Side-chain substitutions in a minibinder against a Chloroflexia SRPBCC domain-containing protein

The site on this SRPBCC domain-containing protein from Chloroflexia bacterium posed a mixed chemical problem: exposed tryptophans and glycine-rich surfaces had to be covered without stranding the charged groups nearby. All structures and binding outcomes below were computed, and none was measured.

Target sequence: MIQTLTAEPGLSDEAIRKGSGKTWTEWVEILDVWGAAEKPHKDIAQYVCDLGVDGWWAQGVTVGYERIKGLRVHGQRRNGHFEGSASKTFAVPVERLFTAWTVEAERDRWLEPGTLTMGTAQGHRSARFDVAEEGGILALWFTDKGPGKSSVALQRDKLPSKVAADAFRENWKAHLTNLARHLRKATGTRGD

Starting 63-residue binder: SKEREKAKKEFDEFNFEVGLVGISKLLDEGIKEDDPEFKDLKKEYNEAEKEFKEFLKKKFPND

In silico complex, binder last:
């Protein structure tokens, strides 16, 4: 029996070749020989990186492979949970943005008290929060974008459905808008 | 140093997750690689990686 691809990888052969240097047929052969179907996602992505593919396209190769092999459904991680993400750039230094998240009294000014409980924080680069409703971890990464400019990226795992992941994205877009408003008021230059 | 290696490992884990969610979202929505939204998210990912490498050089200049 000729073995065929079981699902669409999500990117064309042209796109993945341009980004990673190989087609889907080539990637499937390489990864199958290595035994990728038995490996965690992180190990597959790292293996693809080790072959010379940058991190963005290595994730693209890995997700597409998992979809082809039936290890991942549309919008779902291999562990059966869904994830949500959001990001925003702010007109403040990264240290200031980080403080707005990690100092509870300040966080309470733009986010409903009790929504998040801080777990860990590392320098001005990352933080992890426990999410009170439904549990799970909100992971944050902060990026310095130059003088007076920074961004934060959020990720939430352990969401029960695609609908919940979509709701997370919409809710957190609104929360990040509130944060931007809070940061403008805290700088005080326009007062009103 | 051990602090630098820990920071790099933690960044790599977080950056893999952010990149995964970003590209998965684009693929789920059928957004093609030549679309401005695809390019914007890829740019944000690449800038985060570059910023972190510069942070490591500044924080751990002798490593």
């Amino acid at each position: 029996m000729i073995q065929t691809l079981t699902a669409e990888p999500g990117l064309s052969d042209e796109a993945i070749r341009k980004g990673s240097g190989k087609t889907w047929t080539e990637w499937v052969e390489i990864l199958d020989v290595w035994g990728a179907a038995e490996k965690p996602h992180k190990d597959i992505a790292q293996y693809v990186c080790d072959l010379g593919v940058d991190g963005w396209w290595a994730q693209g190769v890995t997700v597409g492979y998992e979809r082809i092999k039936g290890l991942r459904v549309h919008g779902q991680r291999r562990n059966g949970h869904f994830e949500g993400s959001a990001s925003k750039t702010f007109a403040v230094p990264v240290e200031r943005l980080f403080t707005a998240w990690t100092v509870e009294a300040e966080r309470d000014r733009w986010l409903e008290p009790g929504t998040l409980t801080m777990g860990t924080a590392q320098g001005h680069r990352s933080a992890r929060f426990d999410v009170a409703e439904e549990g799970g971890i909100l992971a944050l990464w902060f990026t310095d974008k130059g003088p007076g400019k920074s961004s934060v990226a959020l990720q939430r795992d352990k969401l029960p459905s695609k609908v919940a992941a979509d709701a997370f994205r919409e809710n957190w877009k609104a929360h990040l808008t509130n944060l931007a408003r809070h940061l403008r008021k805290a700088t005080g230059t326009r007062g009103d | 140093s051990k602090e630098r290696e820990k920071a790099k490992k933690e960044f790599d884990e977080f950056n893999f997750e952010v990149g995964l969610v970003g590209i998965s979202k684009l693929l789920d929505e059928g957004i093609k690689e030549d679309d401005p939204e695809f390019k914007d998210l890829k740019k944000e990912y690449n800038e985060a990686e570059k910023e972190f490498k510069e942070f490591l050089k500044k924080k751990f200049p002798n490593d």

Each step altered the incumbent, the best design up to that point, and was compared with it. Substitutions always refer to the binder.

Step 1. Leu26Tyr replaced a helix 1 leucine that packed against target Trp56. Given this substitution, the variant was expected to bind less well than the incumbent. No reliable pose emerged, but the larger, more polar ring may have fitted poorly beside the tryptophan.

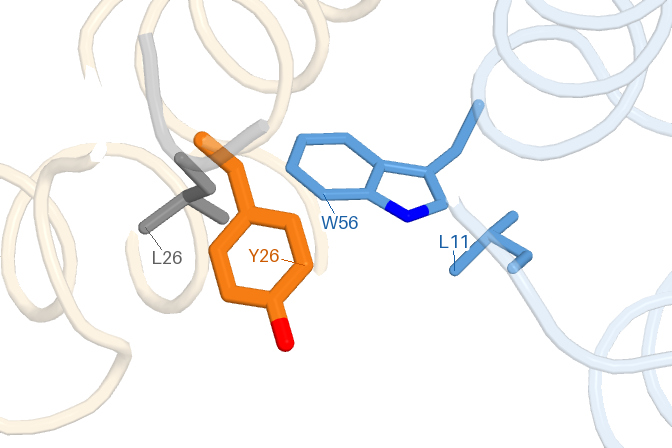
Leu26Tyr near target Leu11 and Trp56, with the old side chain gray, the new one orange and target residues blue. Here and below, any dashes link polar atoms that lie close in one sampled model; a bond that most other predictions lack is treated as absent in the text.

Step 2. Asp28Glu, Glu33Asp and Glu51Val were combined. Asp28, in helix 1, formed a salt bridge with target Arg67 and hydrogen bonds at His74 and Gly75; loop residue Glu33 touched target Ala15; and Glu51, in helix 2, lay against target Thr143 and the like-charged Asp144. The modelled variant appeared to be a weaker binder. Its placement was uncertain, and no single substitution could be blamed.

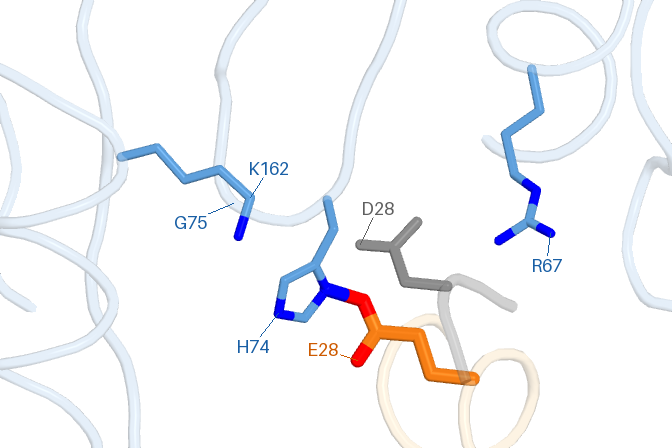
Asp28Glu with target Arg67, His74, Gly75 and Lys162.

Step 3. Leu41Lys changed a helix 2 residue that only grazed target Trp56. Predicted binding improved, and the substitution was kept. Lys41 packed against Trp56, perhaps because its long chain could reach the ring while leaving the charge solvated. The gain came despite losses elsewhere, including the salt bridge from binder Glu47 to target Lys145.

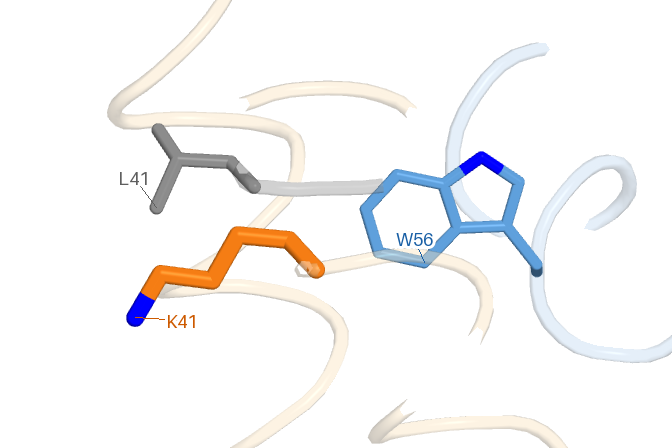
Leu41Lys beside target Trp56.

Step 4. Lys41Phe, Tyr45Leu and Glu47Arg all fell in helix 2. Lys41 rested on target Trp56, Tyr45 covered Gly55 and Trp56, and Glu47 had no persistent partner. With these substitutions, computed affinity fell sharply. No dependable pose was found; disturbed packing around Trp56 was a plausible cause, though the individual effects were not separated.

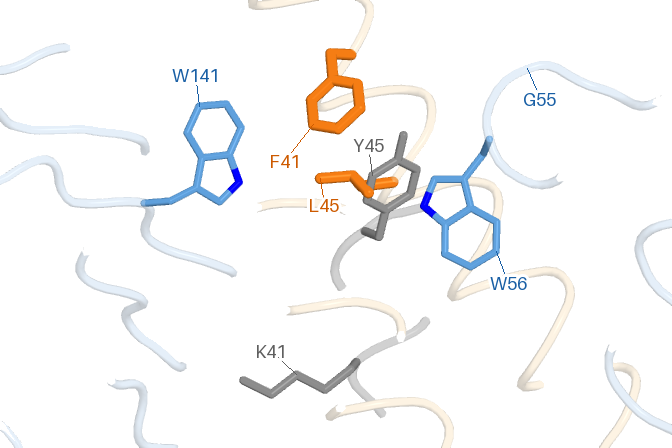
Tyr45Leu and Lys41Phe with target Gly55, Trp56 and Trp141.

Step 5. Val21Gln replaced a helix 1 valine that contacted target Gln155. The variant was expected to roughly equal the incumbent in binding and was not adopted. Gln21 merely brushed target Ser85, Ala153, Leu154 and Gln155, suggesting a loosely packed position that tolerated a polar group.

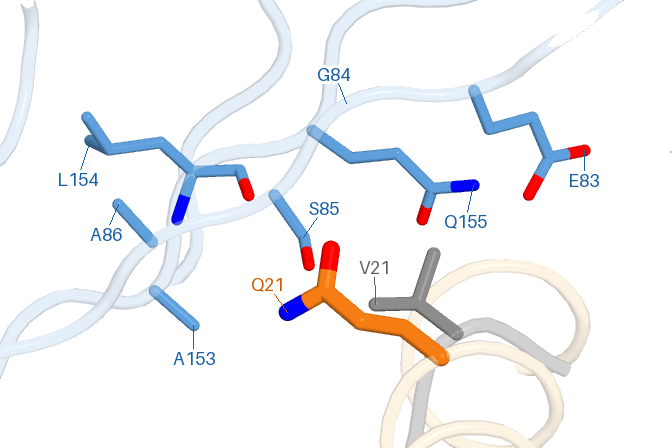
Val21Gln among target Glu83, Ser85, Ala153, Leu154 and Gln155.

Step 6. Lys42Leu altered a helix 2 lysine lying against target Trp56 and Trp57. Modelled in the complex, the variant seemed a stronger binder, and it became the incumbent. Leu42 packed on Trp56 alone, while binder Glu33 gained contact with target Leu11 and a hydrogen bond to Ser12. A compact, uncharged side chain probably suited this aromatic surface better.

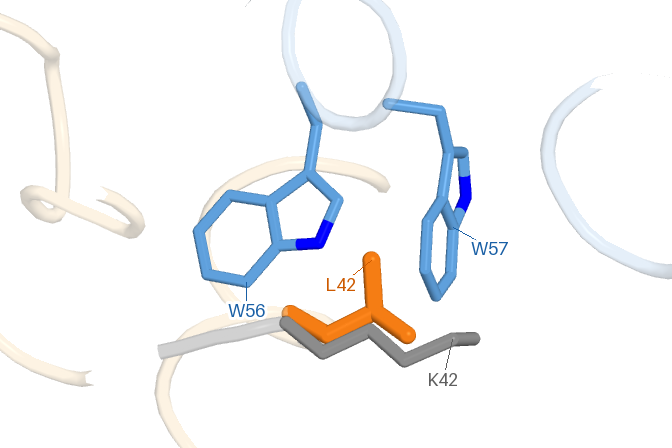
Lys42Leu beside target Trp56 and Trp57, with the old binder laid onto the new pose.

Step 7. Glu33Tyr replaced the loop glutamate that now touched target Leu11 and Ala15 and hydrogen-bonded to Ser12. Predicted binding deteriorated greatly. The complex could not be modelled with confidence, but a bulky ring may have been unable to reproduce the carboxylate's polar contact.

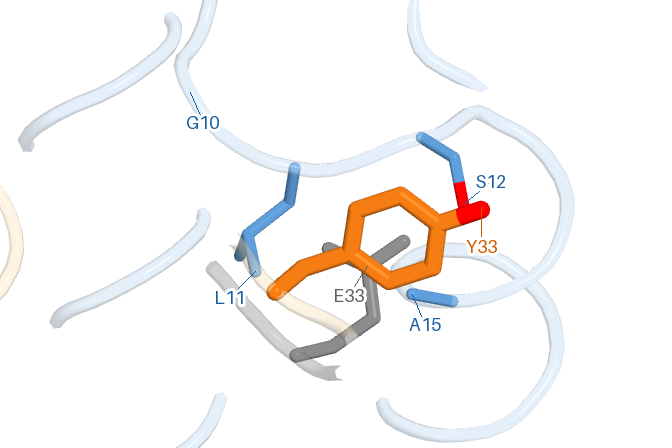
Glu33Tyr near target Gly10, Leu11, Ser12 and Ala15, superposed on the earlier pose.

Step 8. Asp28Glu, this time alone, lengthened an acid that formed salt bridges with target Arg67 and Arg72. Computed affinity fell. In a shifted pose, Glu28 kept neither bridge; it made a backbone hydrogen bond with target His74, touched Gly75 and approached the like-charged Glu83. The extra methylene apparently misplaced the charge.

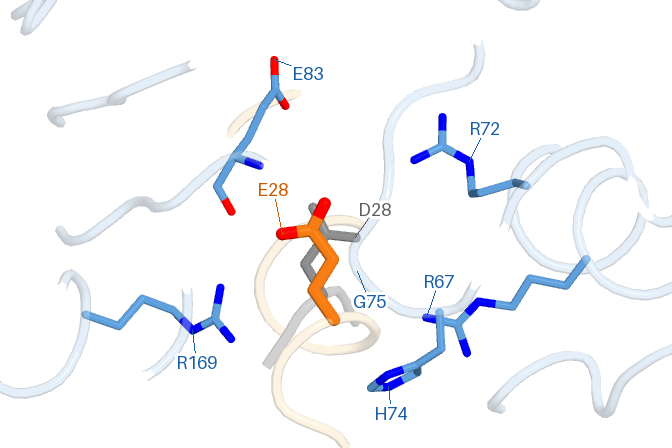
Asp28Glu with target Arg67, Arg72, His74, Gly75 and Glu83, with the old binder laid onto the new pose.

Step 9. Leu42Trp enlarged the leucine that sat on target Trp56. Given this substitution, the variant was expected to fall far short of the incumbent in binding. No credible pose resulted. Read with step 6, this suggested that the position favored a nonpolar group of moderate size.

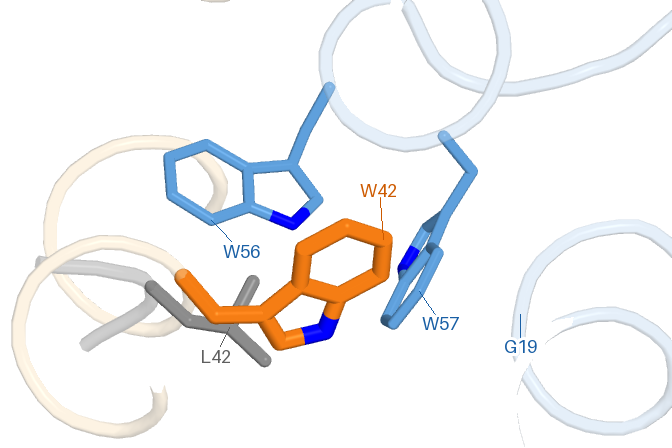
Leu42Trp near target Gly19, Trp56 and Trp57, superposed on the earlier pose.

Step 10. Phe16His changed a helix 1 ring that packed against target Ala45, Gln46, Cys49 and Gln59, with a backbone hydrogen bond to Gln59. The modelled variant appeared to be a much weaker binder. Its position was unresolved, but the polar imidazole was probably a poor replacement for a hydrocarbon side chain.

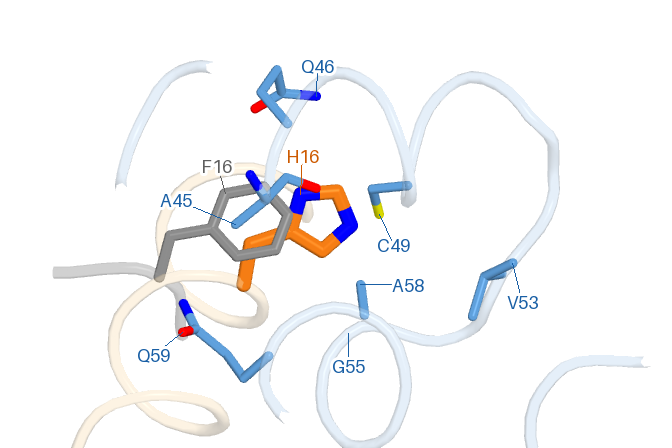
Phe16His near target Ala45, Gln46, Cys49 and Gln59, superposed on the earlier pose.

Step 11. Asp28Leu removed the charge that paired with target Arg67 and Arg72. Predicted binding worsened. The binder adopted a different pose, with Leu28 against target Leu5. Since glutamate had also fared poorly, both the charge and the short reach of aspartate seemed to matter.

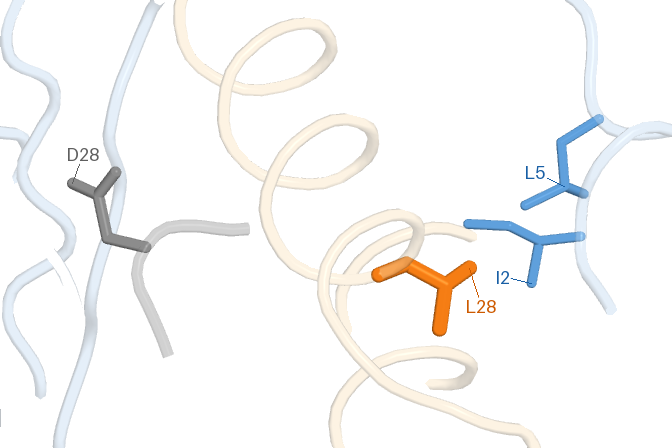
Asp28Leu near target Ile2 and Leu5, with the old binder laid onto the new pose.

Step 12. Phe11Met replaced a helix 1 ring that made only glancing contact with target Trp141. Computed affinity held about level, and the incumbent was retained. Met11 found no consistent partner, so in this pose the ring had probably contributed little that methionine could not.

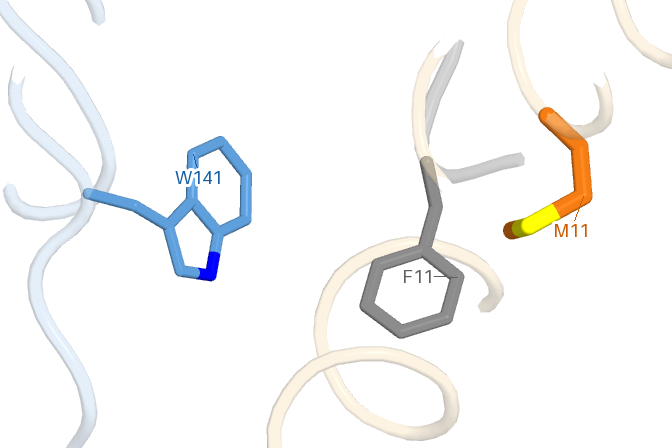
Phe11Met near target Trp141.

Step 13. Phe16Leu, Leu20Asn and Leu27Phe were combined in helix 1. Phe16 lay against target Ala45, Gln46, Cys49 and Gln59; Leu20 touched target Trp141; and Leu27 packed on target Leu11 and Val63, with a backbone hydrogen bond to Arg67. The variant was expected to bind far better than the incumbent, and all three substitutions were carried forward. In a shifted pose, Leu16 met target His41 and Lys42, keeping the backbone bond to Gln59. Asn20 touched target His41 and hydrogen-bonded to Arg72 and, through a backbone contact, Gln59. Phe27 spread across target Pro9, Gly10, Leu11, Val63 and Arg67. Broader packing and new polar pairing plausibly outweighed the loss of binder Glu33's bond to target Ser12, but no substitution could be credited individually.

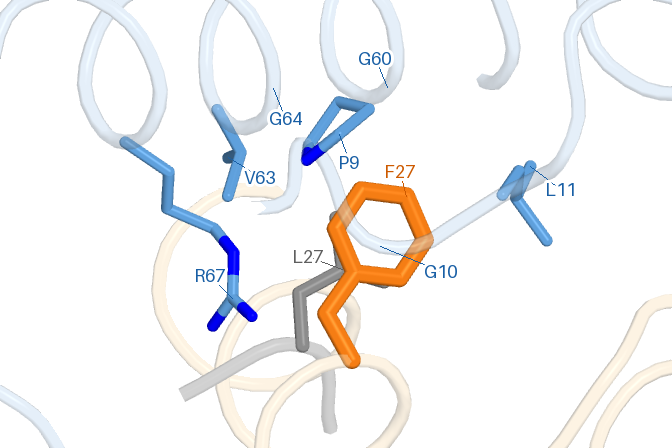
Leu27Phe among target Pro9, Gly10, Leu11, Gly60, Val63, Gly64 and Arg67.

Step 14. Phe11Gln replaced a ring that now packed properly against target Trp141. Predicted binding deteriorated markedly. Gln11 hydrogen-bonded to target Arg125, but the pose moved, binder Phe14 left target Ala139 and Leu140, and binder Glu10 lost its bond to target Ser126. Unlike the earlier methionine, this substitution was polar and removed an established contact, either of which might explain the difference.

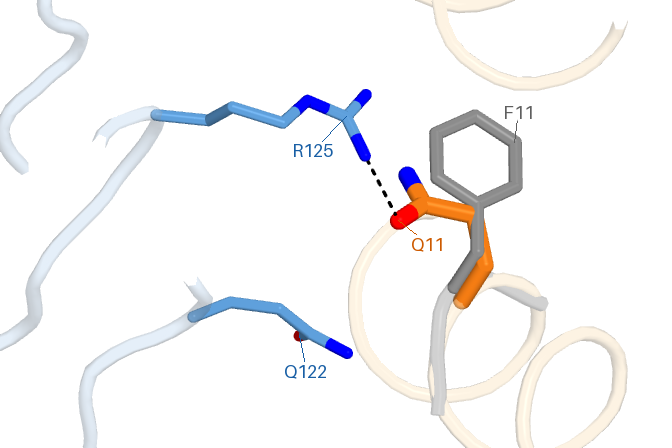
Phe11Gln near target Gln122 and Arg125, with the old binder laid onto the new pose.

Step 15. Ser24Gln lengthened a helix 1 serine that hydrogen-bonded to target Arg72. With this substitution, computed affinity dropped steeply. No trustworthy pose was obtained; the longer amide may have been crowded where a small hydroxyl had fitted.

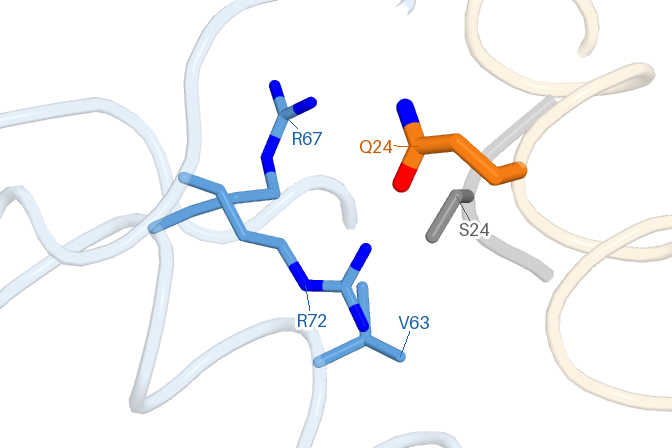
Ser24Gln near target Val63, Arg67 and Arg72, superposed on the earlier pose.

The best design was that of step 13, carrying Phe16Leu, Leu20Asn, Leu27Phe, Leu41Lys and Lys42Leu. It had a confidently modelled interface and was predicted to bind far better than the starting binder.

Final sequence: SKEREKAKKEFDEFNLEVGNVGISKLFDEGIKEDDPEFKDKLKEYNEAEKEFKEFLKKKFPND

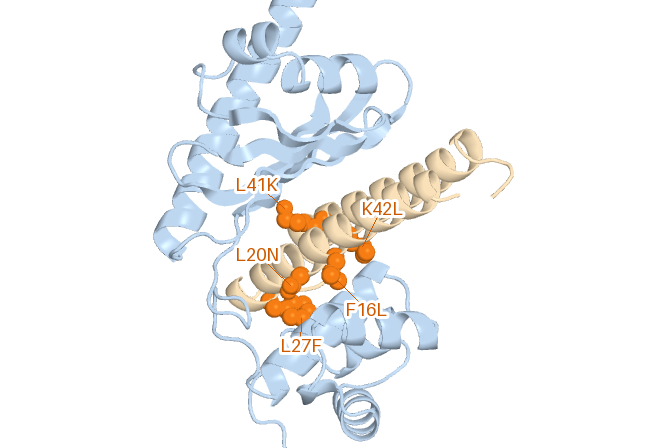
The final complex, with the target pale blue, the binder pale orange and side chains that differ from the start as orange spheres.

Overall, the predictions favored close packing around the target's tryptophans. Trp56 was covered by binder Ile23, Leu26, Phe38, Lys41, Leu42 and Tyr45, with leucine preferred at 26 and 42 and lysine over leucine at 41. Target Trp141 was met by binder Phe11, Phe14 and Phe52. Nonpolar Leu16, hydrogen-bonding Asn20 and a broad Phe27 ring over target Pro9 to Leu11 were favored as a set.

Near target Arg67 and Arg72, the models preferred short polar side chains, namely binder Asp28 and Ser24, whereas position 21 tolerated either valine or glutamine. They argued against bulky aromatics at binder positions 26, 33 and 42, polar replacements at 11 and 16, a longer side chain at 24, and lengthening or neutralizing the acid at 28.